Mutations in an antibody Fv modelled against a dolphin galectin

The target is a galectin, or possibly one domain of one, from the oceanic dolphin family, Delphinidae. The site lies mostly on beta strands, with a few loop residues, and mixes hydrophobic side chains with acidic and basic ones.

Target sequence: MPPVYTLPHKISPVNGFEVGTVLRIRGVVPKDAARFYINLLCSDDPDSDIVLHFNPRLDESSVVMNTWKCGEWGLEELGFGPAFQRGERFDMLIIAQKDGFQVVIGDEEYHHYRYRISPERAFRCEVGGDVQLEFVKLF

Starting Fv: VH: QVQLQESGPGLVKPSETLSLTCTVSGFTSSNPRIHWVRQAPGKGLEWLGVIKLDGSATYNTPFTSRLTISVDTSKNQFSLKLSSVTAADTAVYYCARTDRSGMDHWGQGTLVTVSS VL: EIVLTQSPDFQSVTPKEKVTITCRASQSVIILLHWYQQKPDQSPKLLIKHAEDLQSGIPSRFSGSGSGTDFTLTINSLEAEDAATYYCQQAFSGIKTFGQGTKLEIK

Co-folded model of the target and the binder:
């Protein structure tokens, strides 16, 4: 039986997201889901900078990505195509590359998010919102 | 639940076009990817390409000039056409599905022999 | 093109032994490496995805490990039904490739 996850789920990479670090998330989007998120955070502080906010929005049929830096959101980046569907499973990776995060969904590159904050400052990962987690792991 | 079935002629003459159909049933996903993979007798697996429901396809490099993969979503059918075939194209041809990751469902395969 | 090289090409094995098959990629595929089993006259069957994630319904004697360029499939306590050809496959590139295969036979 896979473990039951209580949301928001939090994990802490030892050295931040060094180049080559992989976050793998496997889960199910509930049939009534509105939105869920994956945040790569600098600290446990409620006002922490967010290196990457990855936000599937089923209610808007979009995926929004952004950075929270010094109390401000930056410019939104949108993911194209239907990557997440209500009632369906997904299996995704967020990979720290030299100049950005490579997001891979279903064995296909989905988006390349160029760094706005150094990924090595991402000492915590948080997953929450309308999602049922089956697996979360750092490599 | 998900089933894939390859169909098409088992014998094709050299220089002609090999044409196969993969019929998919028992869908549990709205965005599957359908791969074509072949295996020459006694040889390993060779990936040919993949297609999504929107018709966008990616082909393995040696086949870009000869291979067309297409989809008819109204019939849940995926087609492969390989032109200008030779004896080297003799193989078992498989279609396979990716739902989340990996080719997790495969058809039974169909042998195509290229012979005069 | 990402080339996957498996070792060994062939191995004759005894039931209950531990069997190790390796797959080496010509460049890093991170963890985007899958393993398949193909028994004679059958279609391939997905065993492991993303290097170490065992598919539902696959016996726990199968395990995978590795990242980057070096990957291993392990069968702990081999059973006769495991006689098959095993393939690794990378999904890092938009163009997928398979290793050449490793055939296991029972002594």
């Amino acid at each position: 039986m896979p473990p039951v996850y209580t949301l928001p789920h939090k994990i802490s990479p030892v050295n931040g997201f060094e180049v080559g670090t992989v976050l793998r998330i496997r889960g199910v989007v509930p049939k009534d889901a509105a939105r869920f998120y994956i945040n790569l955070l600098c600290s446990d502080d409620p006002d922490s900078d967010i290196v990457l906010h990855f936000n599937p929005r089923l209610d808007e049929s979009s995926v929004v990505m952004n950075t929270w830096k010094c109390g401000e959101w930056g410019l939104e980046e949108l993911g194209f195509g239907p990557a997440f569907q209500r009632g369906e499973r997904f299996d995704m990776l967020i990979i720290a590359q030299k100049d950005g995060f490579q997001v891979v969904i279903g064995d296909e590159e989905y988006h390349h998010y160029r760094y706005r904050i150094s990924p090595e400052r991402a000492f915590r990962c948080e997953v929450g919102g309308d999602v049922q987690l089956e697996f979360v792991k750092l490599f | 639940q998900v089933q894939l079935q390859e169909s098409g002629p088992g014998l094709v003459k050299p220089s002609e076009t090999l044409s196969l159909t993969c019929t998919v049933s028992g869908f549990t996903s709205s965005n599957p990817r359908i791969h074509w993979v072949r295996q020459a007798p006694g040889k390993g697996l060779e990936w040919l390409g993949v297609i999504k429901l929107d018709g966008s396809a990616t082909y393995n490099t040696p086949f870009t000039s000869r291979l067309t993969i297409s989809v008819d979503t109204s019939k849940n059918q995926f087609s492969l056409k390989l032109s200008s075939v030779t004896a080297a194209d003799t193989a078992v041809y498989y279609c396979a599905r990716t739902d989340r990751s990996g080719m997790d469902h495969w058809g039974q395969g169909t042998l195509v022999t290229v012979s005069s | 093109e990402i080339v996957l090289t498996q070792s060994p090409d062939f191995q004759s094995v005894t039931p209950k032994e531990k069997v190790t098959i390796t797959c080496r990629a010509s460049q890093s595929v991170i963890i985007l490496l899958h393993w398949y089993q193909q028994k004679p006259d059958q279609s391939p069957k997905l065993l492991i995805k993303h290097a170490e994630d065992l598919q539902s319904g696959i016996p726990s004697r199968f395990s995978g490990s590795g990242s980057g360029t070096d990957f291993t499939l392990t069968i702990n306590s081999l059973e006769a039904e495991d006689a098959a050809t095993y393939y690794c496959q990378q999904a890092f590139s938009g163009i997928k490739t398979f290793g050449q295969g490793t055939k296991l036979e029972i002594k």

Binder residues are marked HC for the heavy chain or LC for the light chain, and unmarked residues belong to the galectin. Numbering runs sequentially along each chain. All structures and changes in binding here are computed, and none is measured.

We begin with HC S101H, in CDR-H3, where the serine hydrogen bonds to Asp91. This mutant is predicted to bind far less tightly than the starting design, which remains the current lead. The complex cannot be placed reliably, so we can only suspect that a histidine ring is too bulky for the space the hydroxyl occupies.

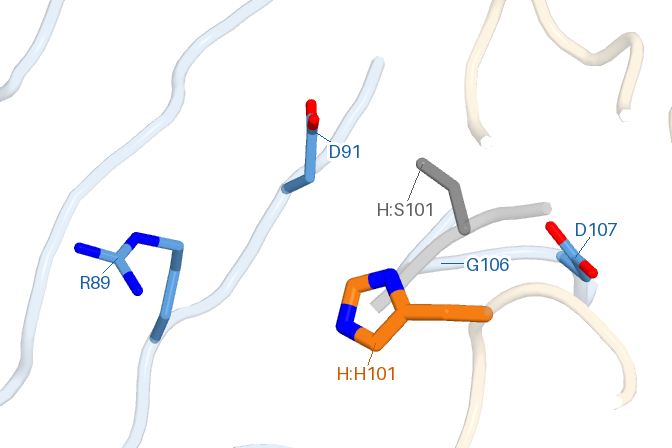
HC S101H, with the old side chain in gray, the new one in orange, and the target's Arg89, Asp91, Gly106 and Asp107 in blue. The close-ups each come from a single predicted structure, whose polar contacts are dashed; the discussion ignores those that don't recur across predictions.

LC D53L replaces a CDR-L2 aspartate that forms salt bridges with Arg24 and Arg26, close to the like-charged Asp91. The model suggests that affinity ends up far lower. There is no trustworthy structure to inspect, but leucine cannot pair with those arginines, which is the likely cost.

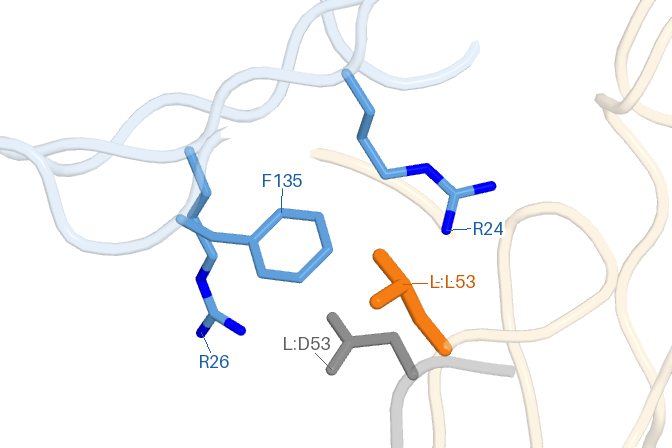
LC D53L beside the target's Arg24, Arg26 and Phe135.

In CDR-H2, HC K52Y changes a lysine that makes a salt bridge with Glu108. Binding is expected to decrease sharply. The mutant's position on the target is uncertain, though a neutral ring is presumably a poor substitute for a positive charge opposite the glutamate.

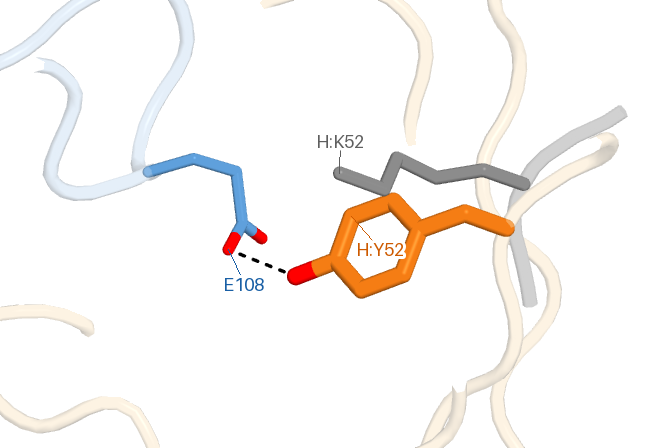
HC K52Y and the target's Glu108.

HC R100L alters a CDR-H3 arginine that lies against Arg26, Arg89 and Phe90 and forms a salt bridge with Glu134. The modelled grip is much tighter, and this mutant becomes the current lead. Leucine keeps the packing with Arg89 and Phe90. Taking a positive charge away from the target's arginines probably outweighs losing the salt bridge.

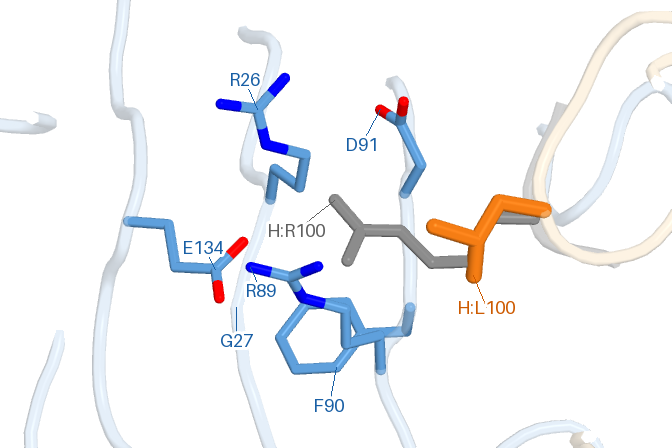
HC R100L among the target's Arg26, Arg89, Phe90, Asp91 and Glu134.

HC L100N swaps that leucine, resting on Arg89 and Phe90, for a polar residue of similar size. The mutant is predicted to bind less tightly than the current lead. Asparagine touches Arg89 but loses Phe90, suggesting that nonpolar contact matters here as well as charge.

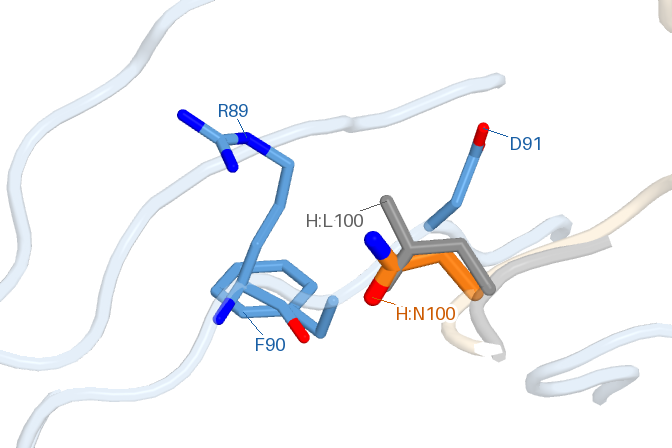
HC L100N with the target's Arg89, Phe90 and Asp91.

HC N31V changes a CDR-H1 asparagine that sits against Pro82 in the current lead. The model puts affinity lower than before. Valine finds no lasting contact, perhaps because its branched shape suits this loop less well. Elsewhere, the framework residue LC Lys49 comes near the like-charged Arg26, which may add to the loss.

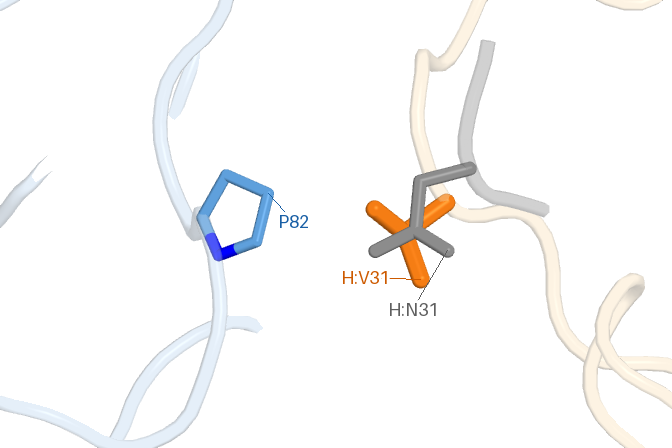
HC N31V and the target's Pro82.

HC G102D adds a side chain to a CDR-H3 glycine whose backbone hydrogen bonds to Asp107. Binding is expected to decrease. The aspartate gains a salt bridge with Arg26, but the backbone bond disappears and HC Leu100 comes away from Arg89 and Phe90. Accommodating the side chain seems to disturb how the loop sits.

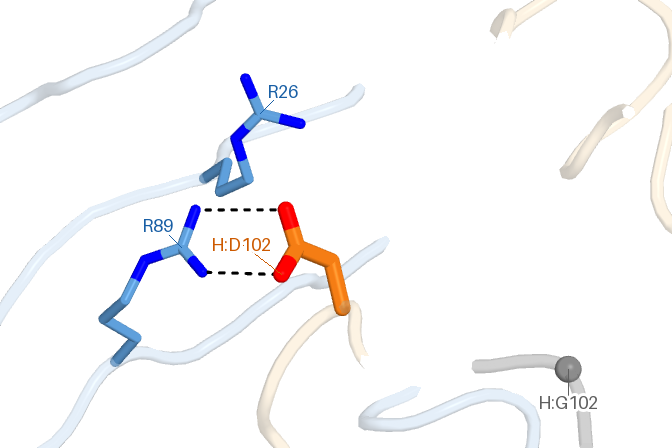
HC G102D near the target's Arg26 and Arg89, with the old binder superimposed on the new pose.

HC K52R puts arginine in place of the lysine paired with Glu108. The computed grip is tighter, and the mutation joins HC R100L in the current lead. The salt bridge persists, and the broad guanidinium group may meet the carboxylate with better geometry. Together with the tyrosine result, this suggests that both the charge and its shape count.

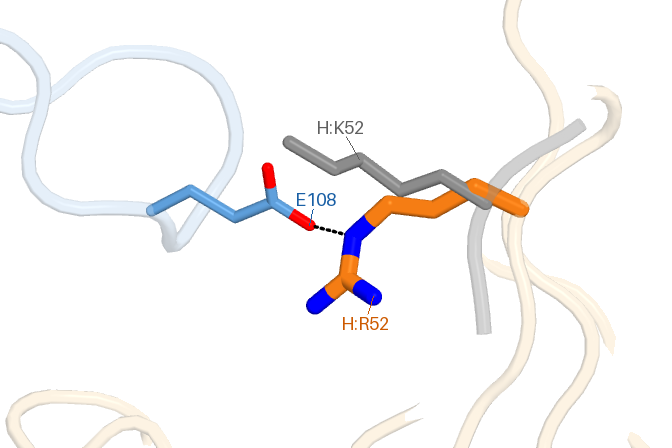
HC K52R and the target's Glu108.

In CDR-L1, LC I30Y replaces an isoleucine that touches Ile95 in the current lead. This mutant is predicted to bind more tightly, and it is carried forward. Tyrosine spreads over Gly20, Val22 and Ile95, while neighbouring LC Ile31 gains contact with Val22 and Arg24. Fuller coverage of this largely hydrophobic patch is the likely benefit.

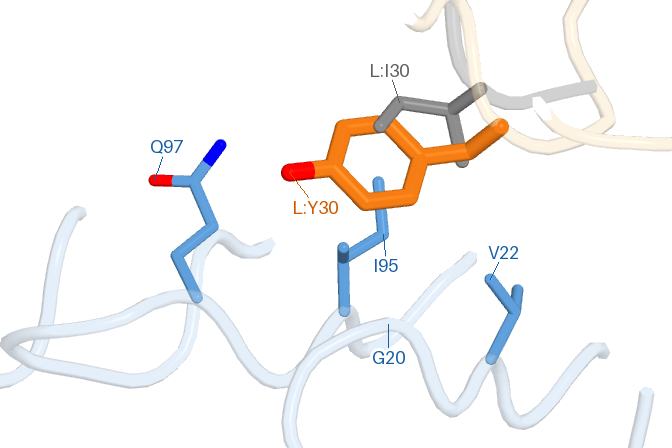
LC I30Y with the target's Gly20, Val22, Ile95 and Gln97.

LC E52D shortens a CDR-L2 glutamate that pairs with Lys137 and leans on Phe139. The model leaves affinity about where it was, so the current lead keeps glutamate. Aspartate holds the salt bridge without touching Phe139, implying that the contact with the ring adds little.

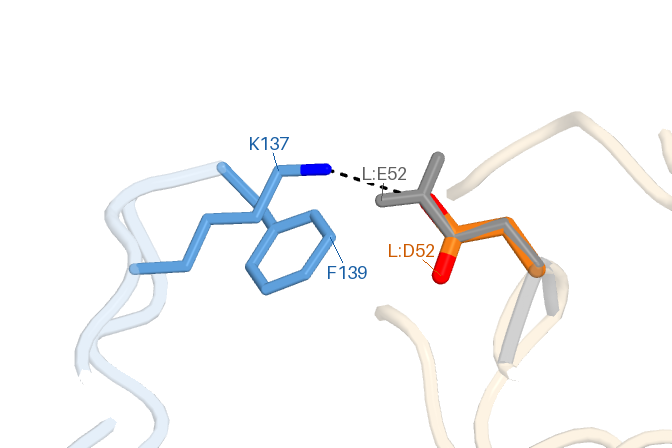
LC E52D beside the target's Lys137 and Phe139.

LC Y30V puts a small hydrophobic residue where tyrosine covers Gly20, Val22 and Ile95. Binding is expected to fall relative to the current lead. Valine still reaches Val22 and Ile95, but Gly20 is uncovered and LC Ile31 loses Arg24. Hydrophobicity without the ring's breadth appears to be worth less.

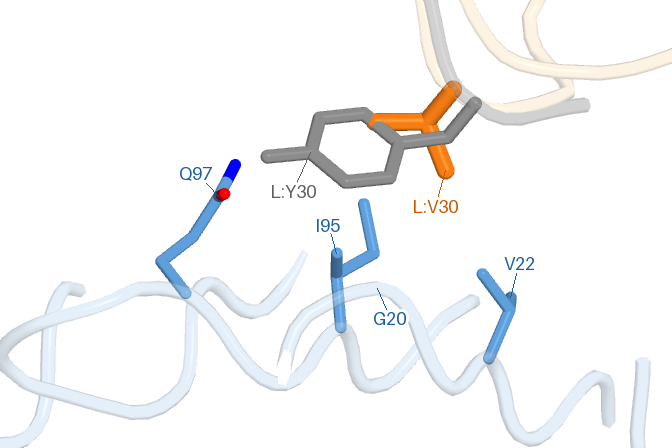
LC Y30V with the target's Gly20, Val22, Ile95 and Gln97.

LC D53E lengthens the aspartate that bridges Arg24 and Arg26. The predicted grip is hardly tighter or looser, and aspartate stays. Glutamate keeps the salt bridges, although it approaches the like-charged Asp91. Set beside the leucine mutant, this argues that negative charge matters more here than length.

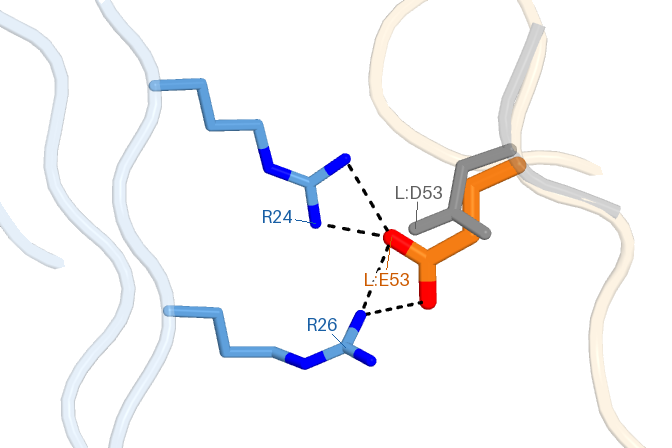
LC D53E beside the target's Arg24 and Arg26.

In CDR-L3, LC F92Y adds a hydroxyl to a phenylalanine lying against Ile95. The mutant is predicted to bind about as tightly as the current lead and is not kept. Tyrosine exchanges the Ile95 contact for a hydrogen bond to Gln97, apparently an even trade.

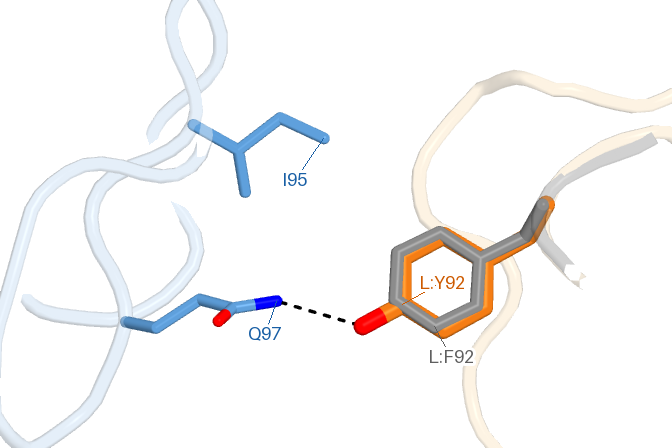
LC F92Y with the target's Ile95 and Gln97.

HC G102K places a long, positive side chain on the glycine whose backbone bonds to Asp107. The model suggests much lower affinity. Lysine finds no stable partner, HC Ser101 loses its hydrogen bond to Asp91, and HC Arg33 loses its bond to the Gly106 backbone. LC Leu32 shifts from Val104 to Asp107, which also gains a bond from LC His50. Since either charge does worse than glycine, the problem is probably room or backbone shape.

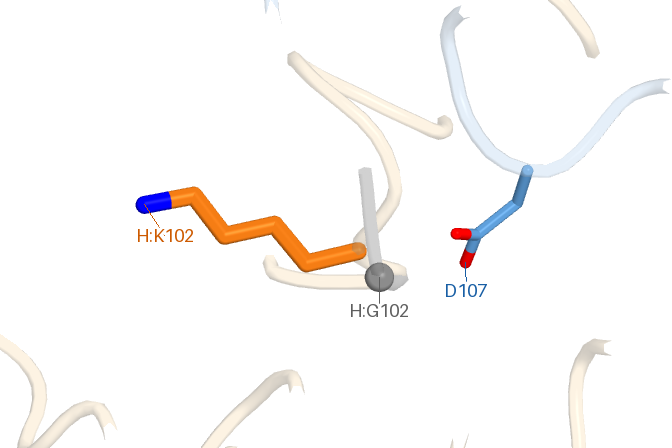
HC G102K and the target's Asp107.

LC Y30Q substitutes a flexible amide for the ring over Gly20, Val22 and Ile95. Binding is expected to weaken. Like valine, glutamine keeps Val22 and Ile95 but misses Gly20, and LC Ile31 again parts from Arg24. HC Arg33 gains packing with Gly106, but that does not seem to make up for the ring.

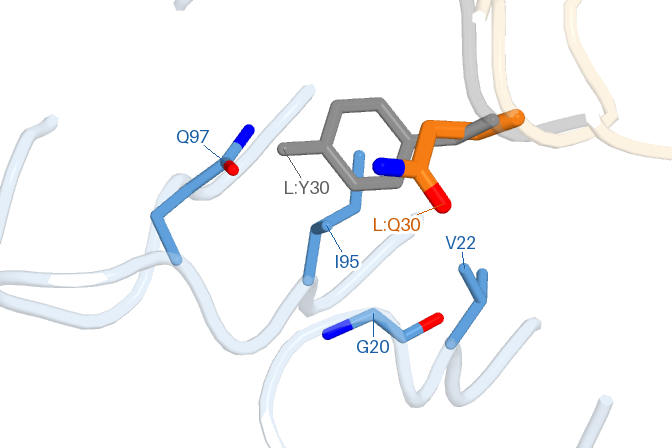
LC Y30Q with the target's Gly20, Val22, Ile95 and Gln97.

HC L100V trims the leucine that now contacts Arg89, Phe90 and Asp91. The modelled grip is essentially unchanged, and leucine is retained. Valine touches the same residues, and HC Ser30 picks up a contact with Gln85. Either aliphatic side chain appears to serve.

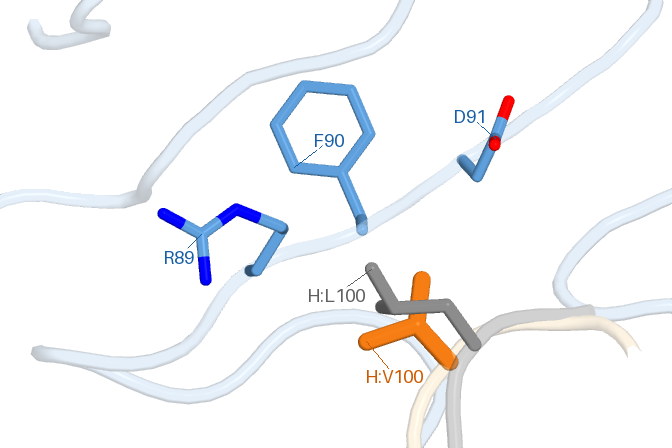
HC L100V with the target's Arg89, Phe90 and Asp91.

The highest-ranked design is HC R100L + HC K52R + LC I30Y. It is predicted to bind far more tightly than the start, and its interface is modelled with confidence.

Final Fv: VH: QVQLQESGPGLVKPSETLSLTCTVSGFTSSNPRIHWVRQAPGKGLEWLGVIRLDGSATYNTPFTSRLTISVDTSKNQFSLKLSSVTAADTAVYYCARTDLSGMDHWGQGTLVTVSS VL: EIVLTQSPDFQSVTPKEKVTITCRASQSVYILLHWYQQKPDQSPKLLIKHAEDLQSGIPSRFSGSGSGTDFTLTINSLEAEDAATYYCQQAFSGIKTFGQGTKLEIK

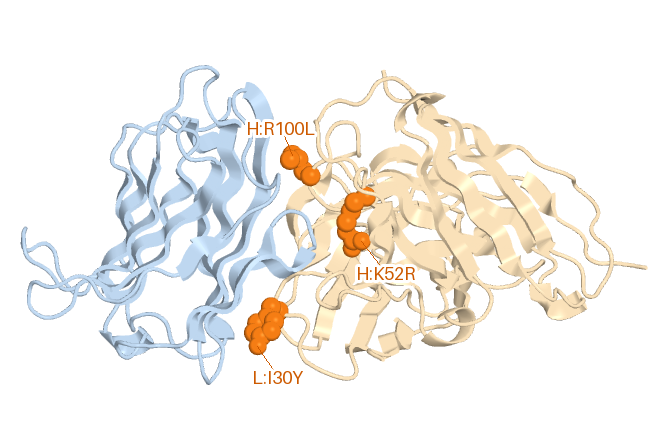
The whole final complex, with the target in pale blue, the binder in pale orange, and side chains that differ from the start as orange spheres.

The predictions favor a binder that matches this site's charges locally and covers its hydrophobic patches. That means an acid of either length at LC 53 for Arg24 and Arg26, and a positive residue at HC 52, preferably arginine, for Glu108. It also means leucine or valine at HC 100 against Arg89 and Phe90, and tyrosine at LC 30 across Gly20, Val22 and Ile95. Among the residues tried, serine at HC 101 and glycine at HC 102 do best, hydrogen bonding to Asp91 and Asp107 respectively, and asparagine is preferred to valine at HC 31. LC 52 and LC 92 tolerate conservative changes. The models argue against a positive or polar side chain at HC 100, added bulk at HC 101 or HC 102, a smaller residue at LC 30, and removing the charge at HC 52 or LC 53.